# Side-chain substitutions in a minibinder against an Acinetobacter lipoprotein

The binder covers a largely helical surface of an Acinetobacter lipoprotein, where aliphatic and aromatic side chains lie among polar and charged ones. It is a 68-residue minibinder that meets this surface with two helices.

Target sequence: MKIQNKLFYTSLVILTFSLSACSDTKETASHTKTTQTQEIQNPQGHWQVKGDYLSTANKHDIKTDLAQLTLISQAYNRKVLKMHEDVKTAGNNPEKIKKILVETNTIRDYFKQKYTELHLKSSEVQNIRTLIIDNFMISEQLYTLSMQADFSLNAPSEEFKQLSKRSMDLQQKIGTELEGLNAKYTK

Starting binder sequence: MNKSKKQETLEDRKLVAVSFLPGLDIVGMKYELKFNKALSEEDKEQTRKNIKELEEVVKKYYDKVYNG

Predicted structure:
């Protein structure tokens, strides 16, 4: 199962992925940087595949799609757990906390791209991917609002409150849909 | 008191750092706990602890957002 797309990351890289992965270019010093900071300009582009090209109620397609999605989610969970530990270790050091906050953008953008790159065959898992990416987009908006100079978490704007509720609702829906697909199709 | 406000701002930044990174971590961990048969009992117990700890942080986040 070889995904010959972007060598850039080759992938599914686990945290043990060595830094030597993609870059024989590192030695030339003349960097053609395939920078990983490239922002996804339109996350609703081709990954919003409409149903004419997607199966419905196809057990094999759903199982295959869920396996791909789950690998990304597992890597994401490990990054979030590490970041949680970093927050605890940072204690009351504001420079460390600021650095961790900035890193959340990098983690979000990376995983948003990994989800958009999946080639999904089932409408059911495609719908879940859409919800996941919508939640990442809301998280980006929440981050931006939280960085405004007048932001206060215990007296936030109405926009911040509505986005926070929508994110919570999306997370609950994603969880319910994942469990439902697994129960119905992967026995 | 200004010291309290500066400390509150730092605490708010901590909550933001852990809570916004889409929250799919908790959803994903619950899914793994329920469906990943390769997890050892030790891994399952660690996953339950991780879920509980993150849920407490997320609860503090939502309490601040909606209840001040």
């Amino acid at each position: 199962m070889k995904i010959q797309n972007k060598l850039f990351y080759t992938s599914l890289v686990i945290l043990t992925f060595s830094l030597s992965a993609c870059s024989d270019t590192k030695e030339t010093a003349s960097h053609t940087k395939t920078t990983q900071t490239q922002e996804i300009q339109n996350p609703q582009g081709h990954w919003q595949v409409k149903g004419d090209y997607l199966s419905t109620a196809n057990k094999h397609d759903i199982k295959t799609d869920l396996a791909q999605l789950t690998l990304i989610s597992q890597a994401y969970n490990r990054k979030v757990l590490k970041m949680h530990e970093d927050v605890k270790t940072a204690g009351n050091n504001p420079e460390k906390i600021k650095k961790i906050l900035v890193e959340t953008n990098t983690i979000r953008d990376y995983f948003k791209q990994k989800y958009t790159e999946l080639h999904l065959k089932s409408s059911e898992v495609q719908n879940i991917r859409t919800l996941i990416i919508d939640n990442f987009m809301i998280s980006e908006q929440l981050y931006t609002l939280s960085m405004q100079a007048d932001f206060s978490l215990n007296a936030p704007s109405e926009e911040f409150k509505q986005l926070s509720k929508r994110s919570m609702d999306l997370q609950q829906k994603i969880g319910t849909e994942l469990e439902g697909l697994n129960a119905k199709y992967t026995k | 008191m200004n010291k309290s406000k500066k400390q509150e701002t730092l605490e708010d930044r901590k909550l933001v750092a852990v809570s916004f990174l889409p929250g799919l971590d908790i959803v994903g961990m619950k899914y793994e706990l329920k469906f990943n048969k390769a997890l050892s009992e030790e891994d399952k117990e660690q996953t339950r602890k991780n879920i509980k700890e993150l849920e407490e942080v997320v609860k503090k986040y939502y309490d601040k957002v909606y209840n001040g």

All structures and outcomes here are computed predictions, not laboratory measurements. Each candidate is built from and compared with the current lead, initially the starting design. Substitutions are always in the binder.

## 1. G23->Y/G28->W/F35->T

Q: In helix 1, G23 and G28 graze target Q171 and N77 respectively, while F35 rests on target E179 and N182. Does G23->Y/G28->W/F35->T hurt binding?

A: No, predicted binding is essentially unchanged. Y23 meets target Q171, W28 reaches target L69, S73 and L178, and T35 keeps only N182. Gains and losses may cancel, and the starting design stays.

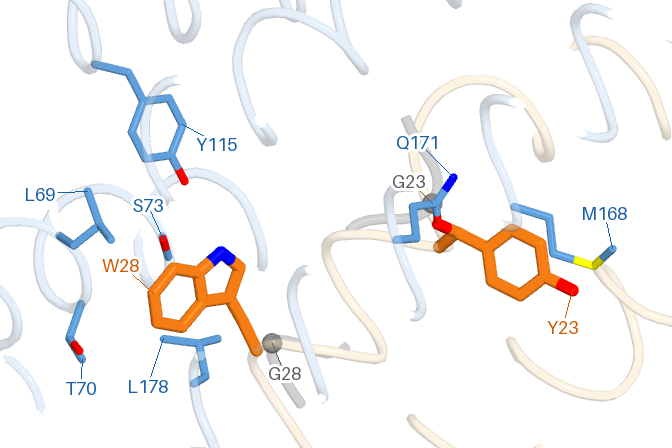
G28->W and G23->Y near target S73, Q171 and L178, with old side chains gray, new ones orange and target residues blue. In every panel, a dashed line is a polar contact in that particular model; only those that persist from model to model count as bonds in the text.

## 2. E11->D/L24->Y/F35->N

Q: E11 skims target N92, L24 lies against target F136 and I174, and F35 against target E179 and N182. True or false: E11->D/L24->Y/F35->N changes binding very little.

A: False; predicted binding deteriorates sharply. Y24 leaves F136 and hydrogen-bonds to target S73 and Y115, N35 has no steady contact, and the pose shifts. Tyrosine may be too bulky or polar for leucine's site, but its effect is not isolated.

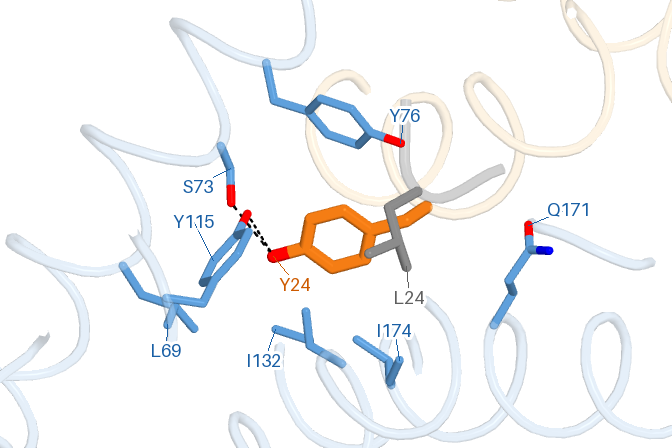
L24->Y among target S73, Y76, Y115, I132 and I174.

## 3. Q7->N/E8->D/Y62->L

Q: Q7 and E8 hydrogen-bond to target N92 and N154 respectively; Y62, in helix 2, touches target S164 and M168. Will the target be bound less tightly after Q7->N/E8->D/Y62->L?

A: No, about equally tightly in the prediction. Both hydrogen bonds disappear, suggesting they contribute little, and L62 keeps only M168.

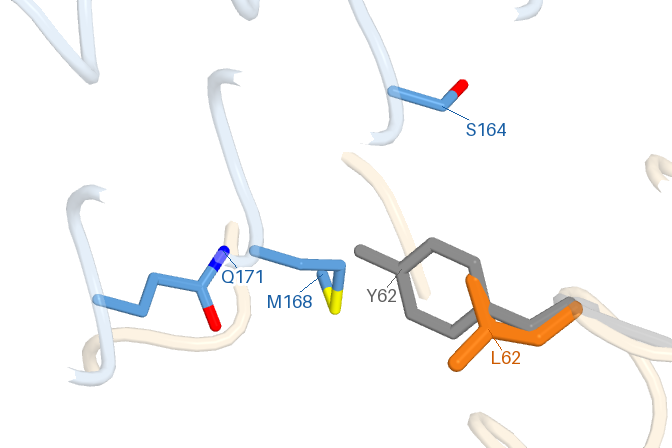
Y62->L beside target S164, M168 and Q171.

## 4. V27->D

Q: V27, in helix 1, sits against target Q171 and I174. Would one anticipate V27->D to bind less well than the current lead?

A: Yes, much weaker binding is predicted. D27 meets target V13 and G175 instead, while binder Y31 and F35 lose target L178 and E179 respectively. A carboxylate probably suits the nonpolar surface at I174 poorly.

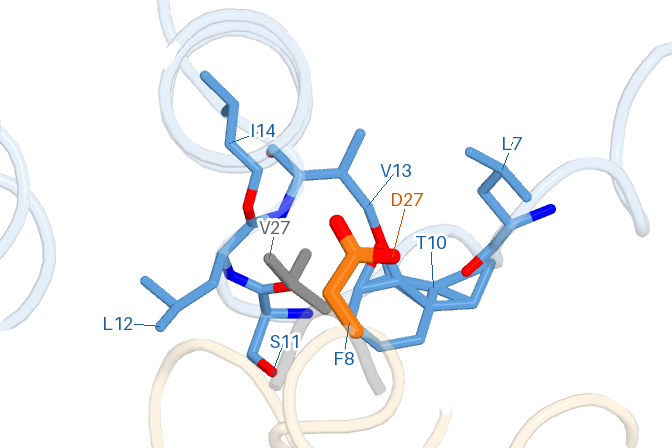
V27->D with target residues L7, F8 and T10 through I14.

## 5. A17->P

Q: A17, within helix 1, touches target L101. Would swapping the current lead for A17->P improve our hit?

A: No, it is a predicted setback. P17 adds target M83, V87 and I100, while binder R13 loses L101. Proline lacks a backbone NH, so helix strain may outweigh the extra packing.

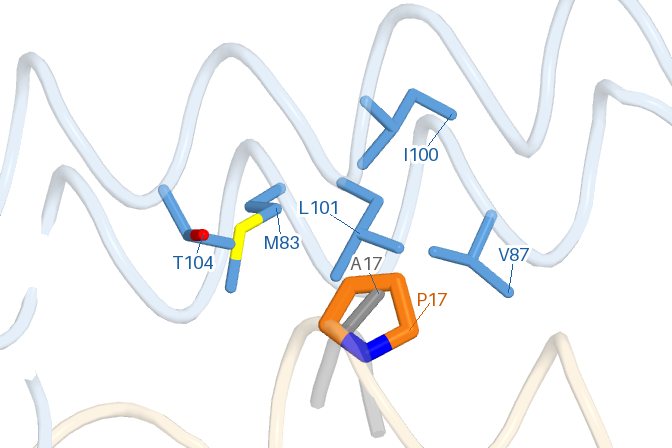
A17->P among target M83, V87, I100 and L101.

## 6. Y62->H

Q: Y62 leans on target S164 and M168. How does Y62->H affect the thermodynamic favourability of binding?

A: Predicted favourability goes up, and this candidate becomes the current lead. H62 retains only M168, and binder L21 loses target V80. These contacts do not explain the gain.

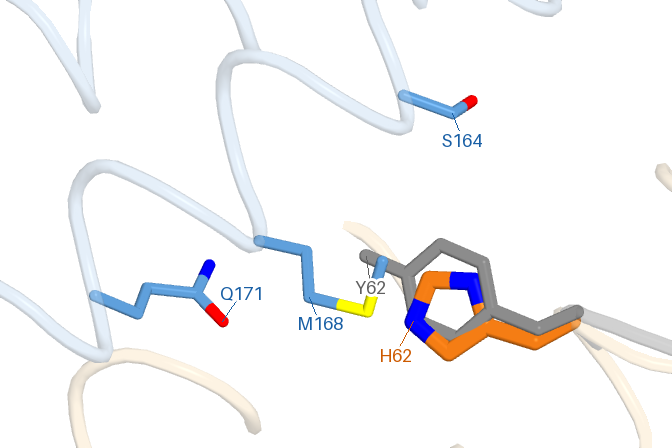
Y62->H beside target S164, M168 and Q171.

## 7. K14->L/F20->M/D25->A

Q: K14 touches target V87 and I97 and hydrogen-bonds to the G91 backbone. F20 contacts target S139, L142, Y143, S146 and F160; D25 faces target Y76, N77 and V80. Does K14->L/F20->M/D25->A hurt binding?

A: No, it is predicted to help, and all three join the current lead. L14 meets target I97 and I100, M20 lies against target S139 and L142, and A25 keeps aspartate's partners. Removing charges beside nonpolar surfaces may ease burial, though no single substitution can be credited.

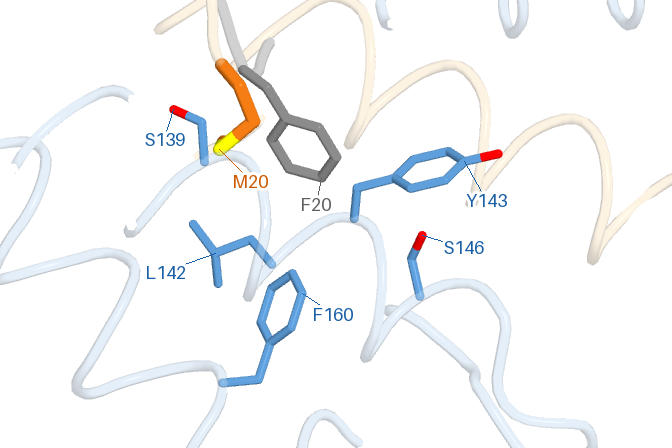
F20->M near target S139, L142, Y143 and F160.

## 8. K3->R

Q: K3, in the N-terminal loop, has no lasting target contact. True or false: K3->R changes binding very little.

A: True, as modelled. R3 keeps the charge and likewise finds no partner.

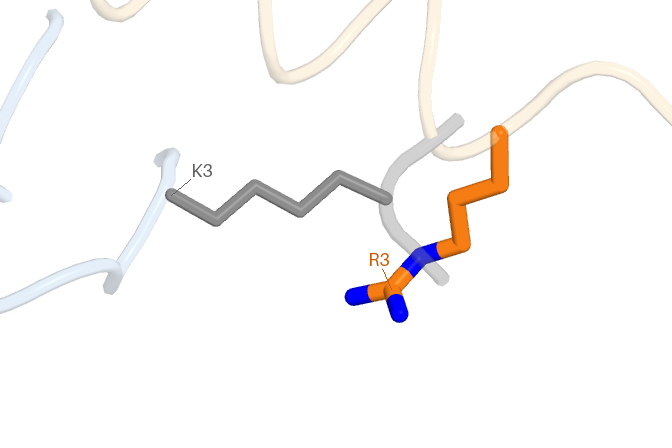
K3->R, with the old binder overlaid on the new pose and no target residue close enough to draw.

## 9. M20->L/M29->F/E32->D

Q: M20 touches target S139 and L142, M29 touches target N77, and E32 hydrogen-bonds to target Q74. Will the target be bound less tightly after M20->L/M29->F/E32->D?

A: No, similar tightness is predicted. L20 keeps both partners, F29 adds target L81, and the shorter D32 loses the hydrogen bond. These effects may offset one another.

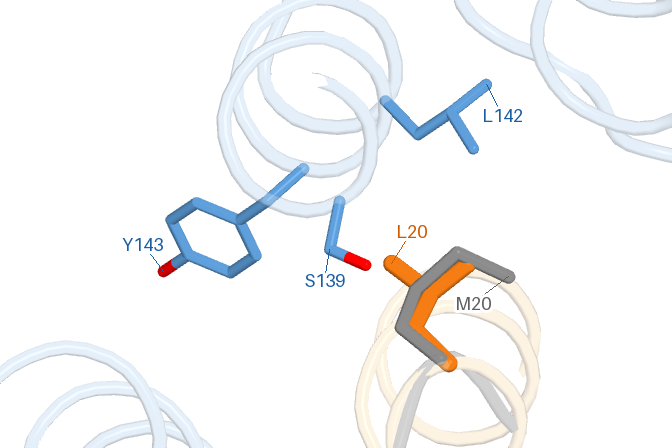
M20->L beside target S139, L142 and Y143.

## 10. A25->S

Q: A25 nestles against target Y76, N77 and V80. Would one anticipate A25->S to bind less well than the current lead?

A: No, comparable binding is predicted. S25 keeps Y76 and V80 and hydrogen-bonds to N77, perhaps just repaying the cost of taking its hydroxyl out of water.

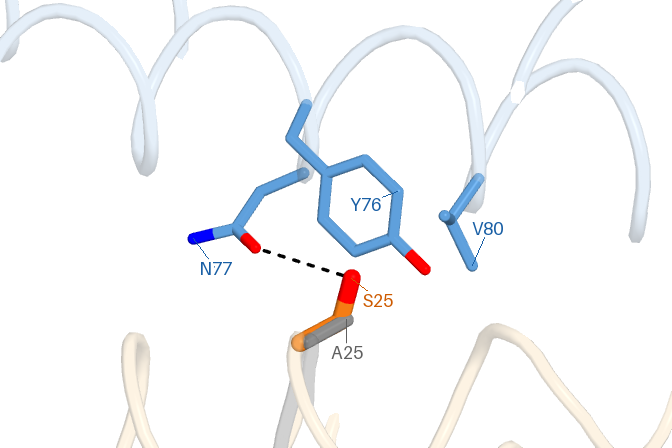
A25->S against target Y76, N77 and V80.

## 11. N50->S

Q: N50, in helix 2, touches target L81. Would swapping the current lead for N50->S improve our hit?

A: No, the prediction is a lateral change. S50 still reaches L81, so the amide seems dispensable.

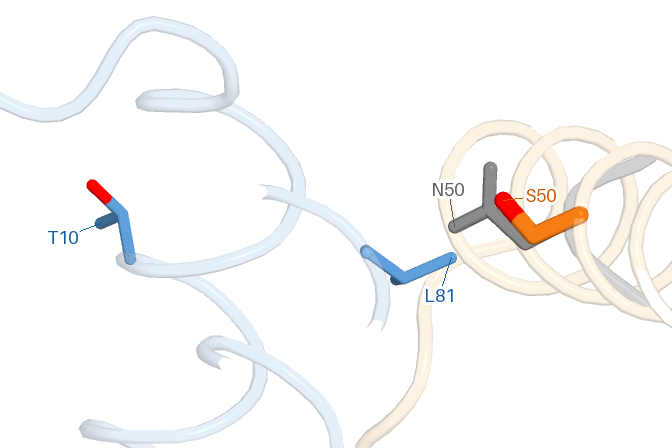
N50->S near target T10 and L81.

## 12. E32->D/A38->E/N50->D

Q: E32 hydrogen-bonds to target Q74, binder loop residue A38 has no steady partner, and N50 touches target L81. How does E32->D/A38->E/N50->D affect the favourability of binding?

A: Computed favourability is essentially unaffected. D32 and D50 keep those partners and E38 stays free, so the added charges probably remain solvated.

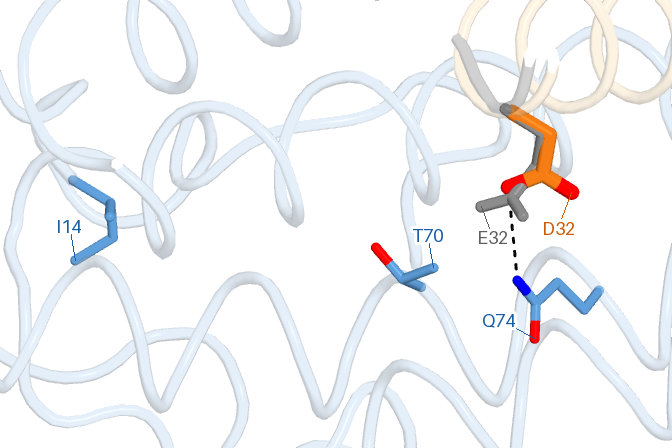
E32->D near target I14, T70 and Q74.

## 13. A17->H

Q: In the current lead, A17 rests on target T104. Does A17->H hurt binding?

A: No, predicted binding hardly moves. H17 touches target L101 and Y143 and hydrogen-bonds to target T104 and S146. Burying a polar ring may cost what those contacts return.

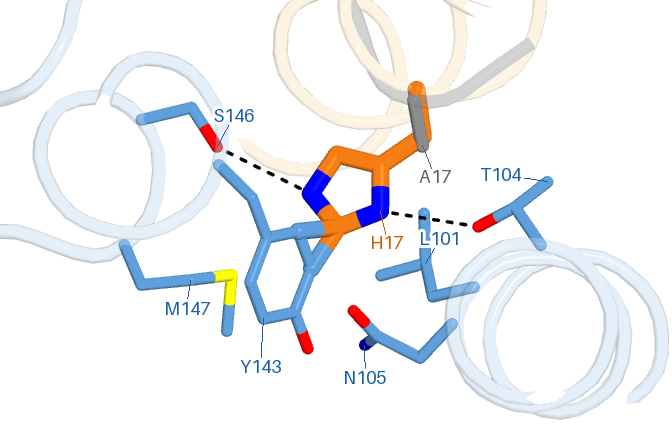
A17->H among target L101, T104, Y143 and S146.

## 14. L14->M

Q: L14 lies against target I97 and I100. True or false: L14->M changes binding very little.

A: True, by prediction. M14 meets both isoleucines, suggesting that either nonpolar side chain serves.

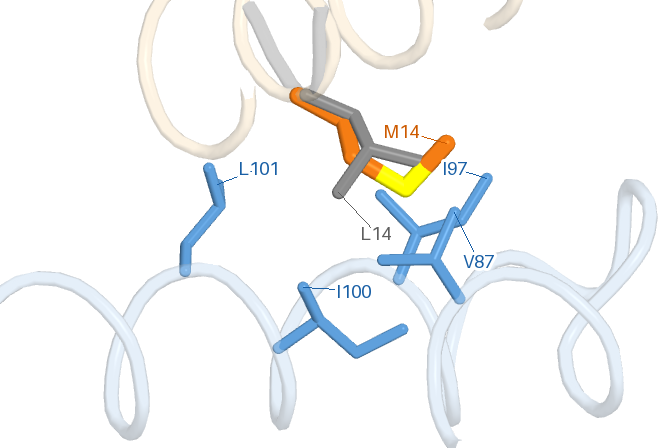
L14->M beside target V87, I97, I100 and L101.

## 15. E32->D/D43->E/H62->Y

Q: E32 hydrogen-bonds to target Q74, D43 brushes target Y9, and H62 touches target M168. Will the target be bound less tightly after E32->D/D43->E/H62->Y?

A: No, about as tightly in the model. D32 keeps its bond, E43 has no steady contact, and Y62 adds packing and a hydrogen bond at target S164. Given candidate 6, restoring tyrosine might carry a cost; the contacts do not explain why none appears.

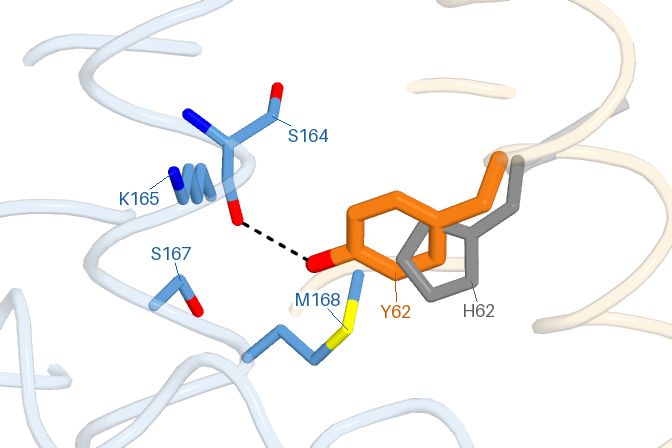
H62->Y near target S164, K165 and M168.

## 16. Y31->H

Q: Y31 covers target L178 and hydrogen-bonds to target N182. Would one anticipate Y31->H to bind less well than the current lead?

A: No, comparable binding is expected. H31 preserves both interactions, so a smaller polar ring appears sufficient.

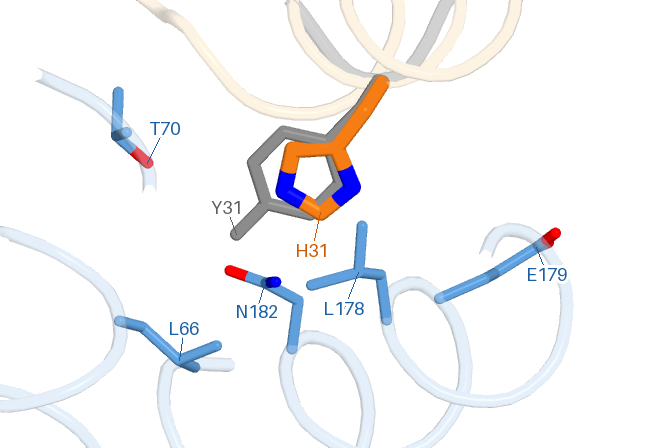
Y31->H beside target L178, E179 and N182.

## 17. N36->S

Q: N36, between the binder's helices, grazes target V13 and Q74. Would swapping the current lead for N36->S improve our hit?

A: No, it is a predicted sideways step. S36 makes no lasting contact, consistent with a peripheral position.

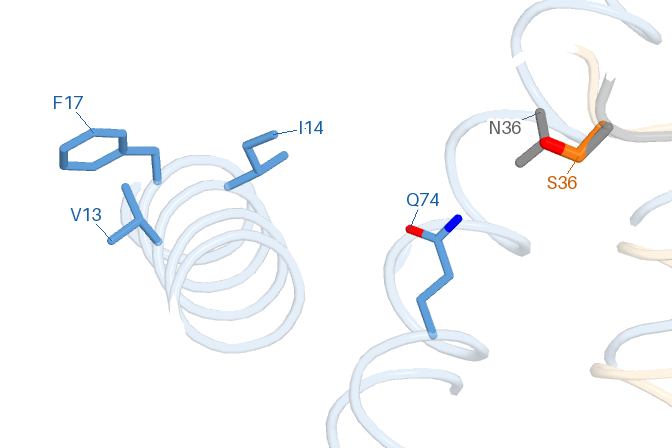
N36->S near target V13, F17 and Q74.

## 18. Y31->N

Q: Y31 rests on target L178 and N182, hydrogen-bonding to the latter. How does Y31->N affect the favourability of binding?

A: Predicted favourability stays about level. N31 keeps L178 and the hydrogen bond, suggesting that a ring is unnecessary here.

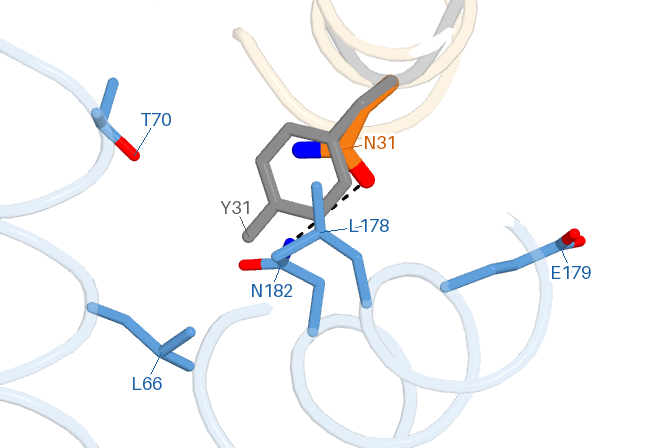
Y31->N beside target L178, E179 and N182.

## The final design and what this target wants

The best design is candidate 7, which carries K14->L/F20->M/D25->A/Y62->H and is predicted to bind far better than the start.

Final sequence: MNKSKKQETLEDRLLVAVSMLPGLAIVGMKYELKFNKALSEEDKEQTRKNIKELEEVVKKYHDKVYNG

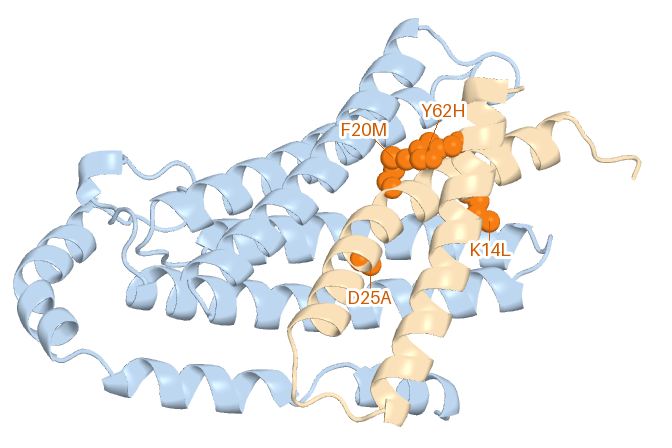
The final complex, with the target pale blue, the binder pale orange and side chains that differ from the start as orange spheres.

Binder helix 1 carries most of the modelled interface. Its L10 and L14 meet target I97, V16 and M20 meet target L142, L21 meets target V80 and I107, and L24 and V27 meet target I174. From helix 2, Y61 and V65 cover target F160, and H62 touches target M168. Binder K34 and E53 form salt bridges with target E179 and K88 respectively.

The predictions favor leucine or methionine at binder positions 14 and 20, a small uncharged residue at 25, and retaining the aliphatic L24 and V27. Histidine beats tyrosine at 62 when changed alone. Position 31 accepts several side chains that hydrogen-bond to target N182, while the substitutions tried in the binder's loops bring no evident gain.

The predictions argue against proline at 17, aspartate at 27 and, less certainly, tyrosine at 24. They favor an intact helix that presents uncharged side chains to the target's nonpolar patches over simply adding contacts.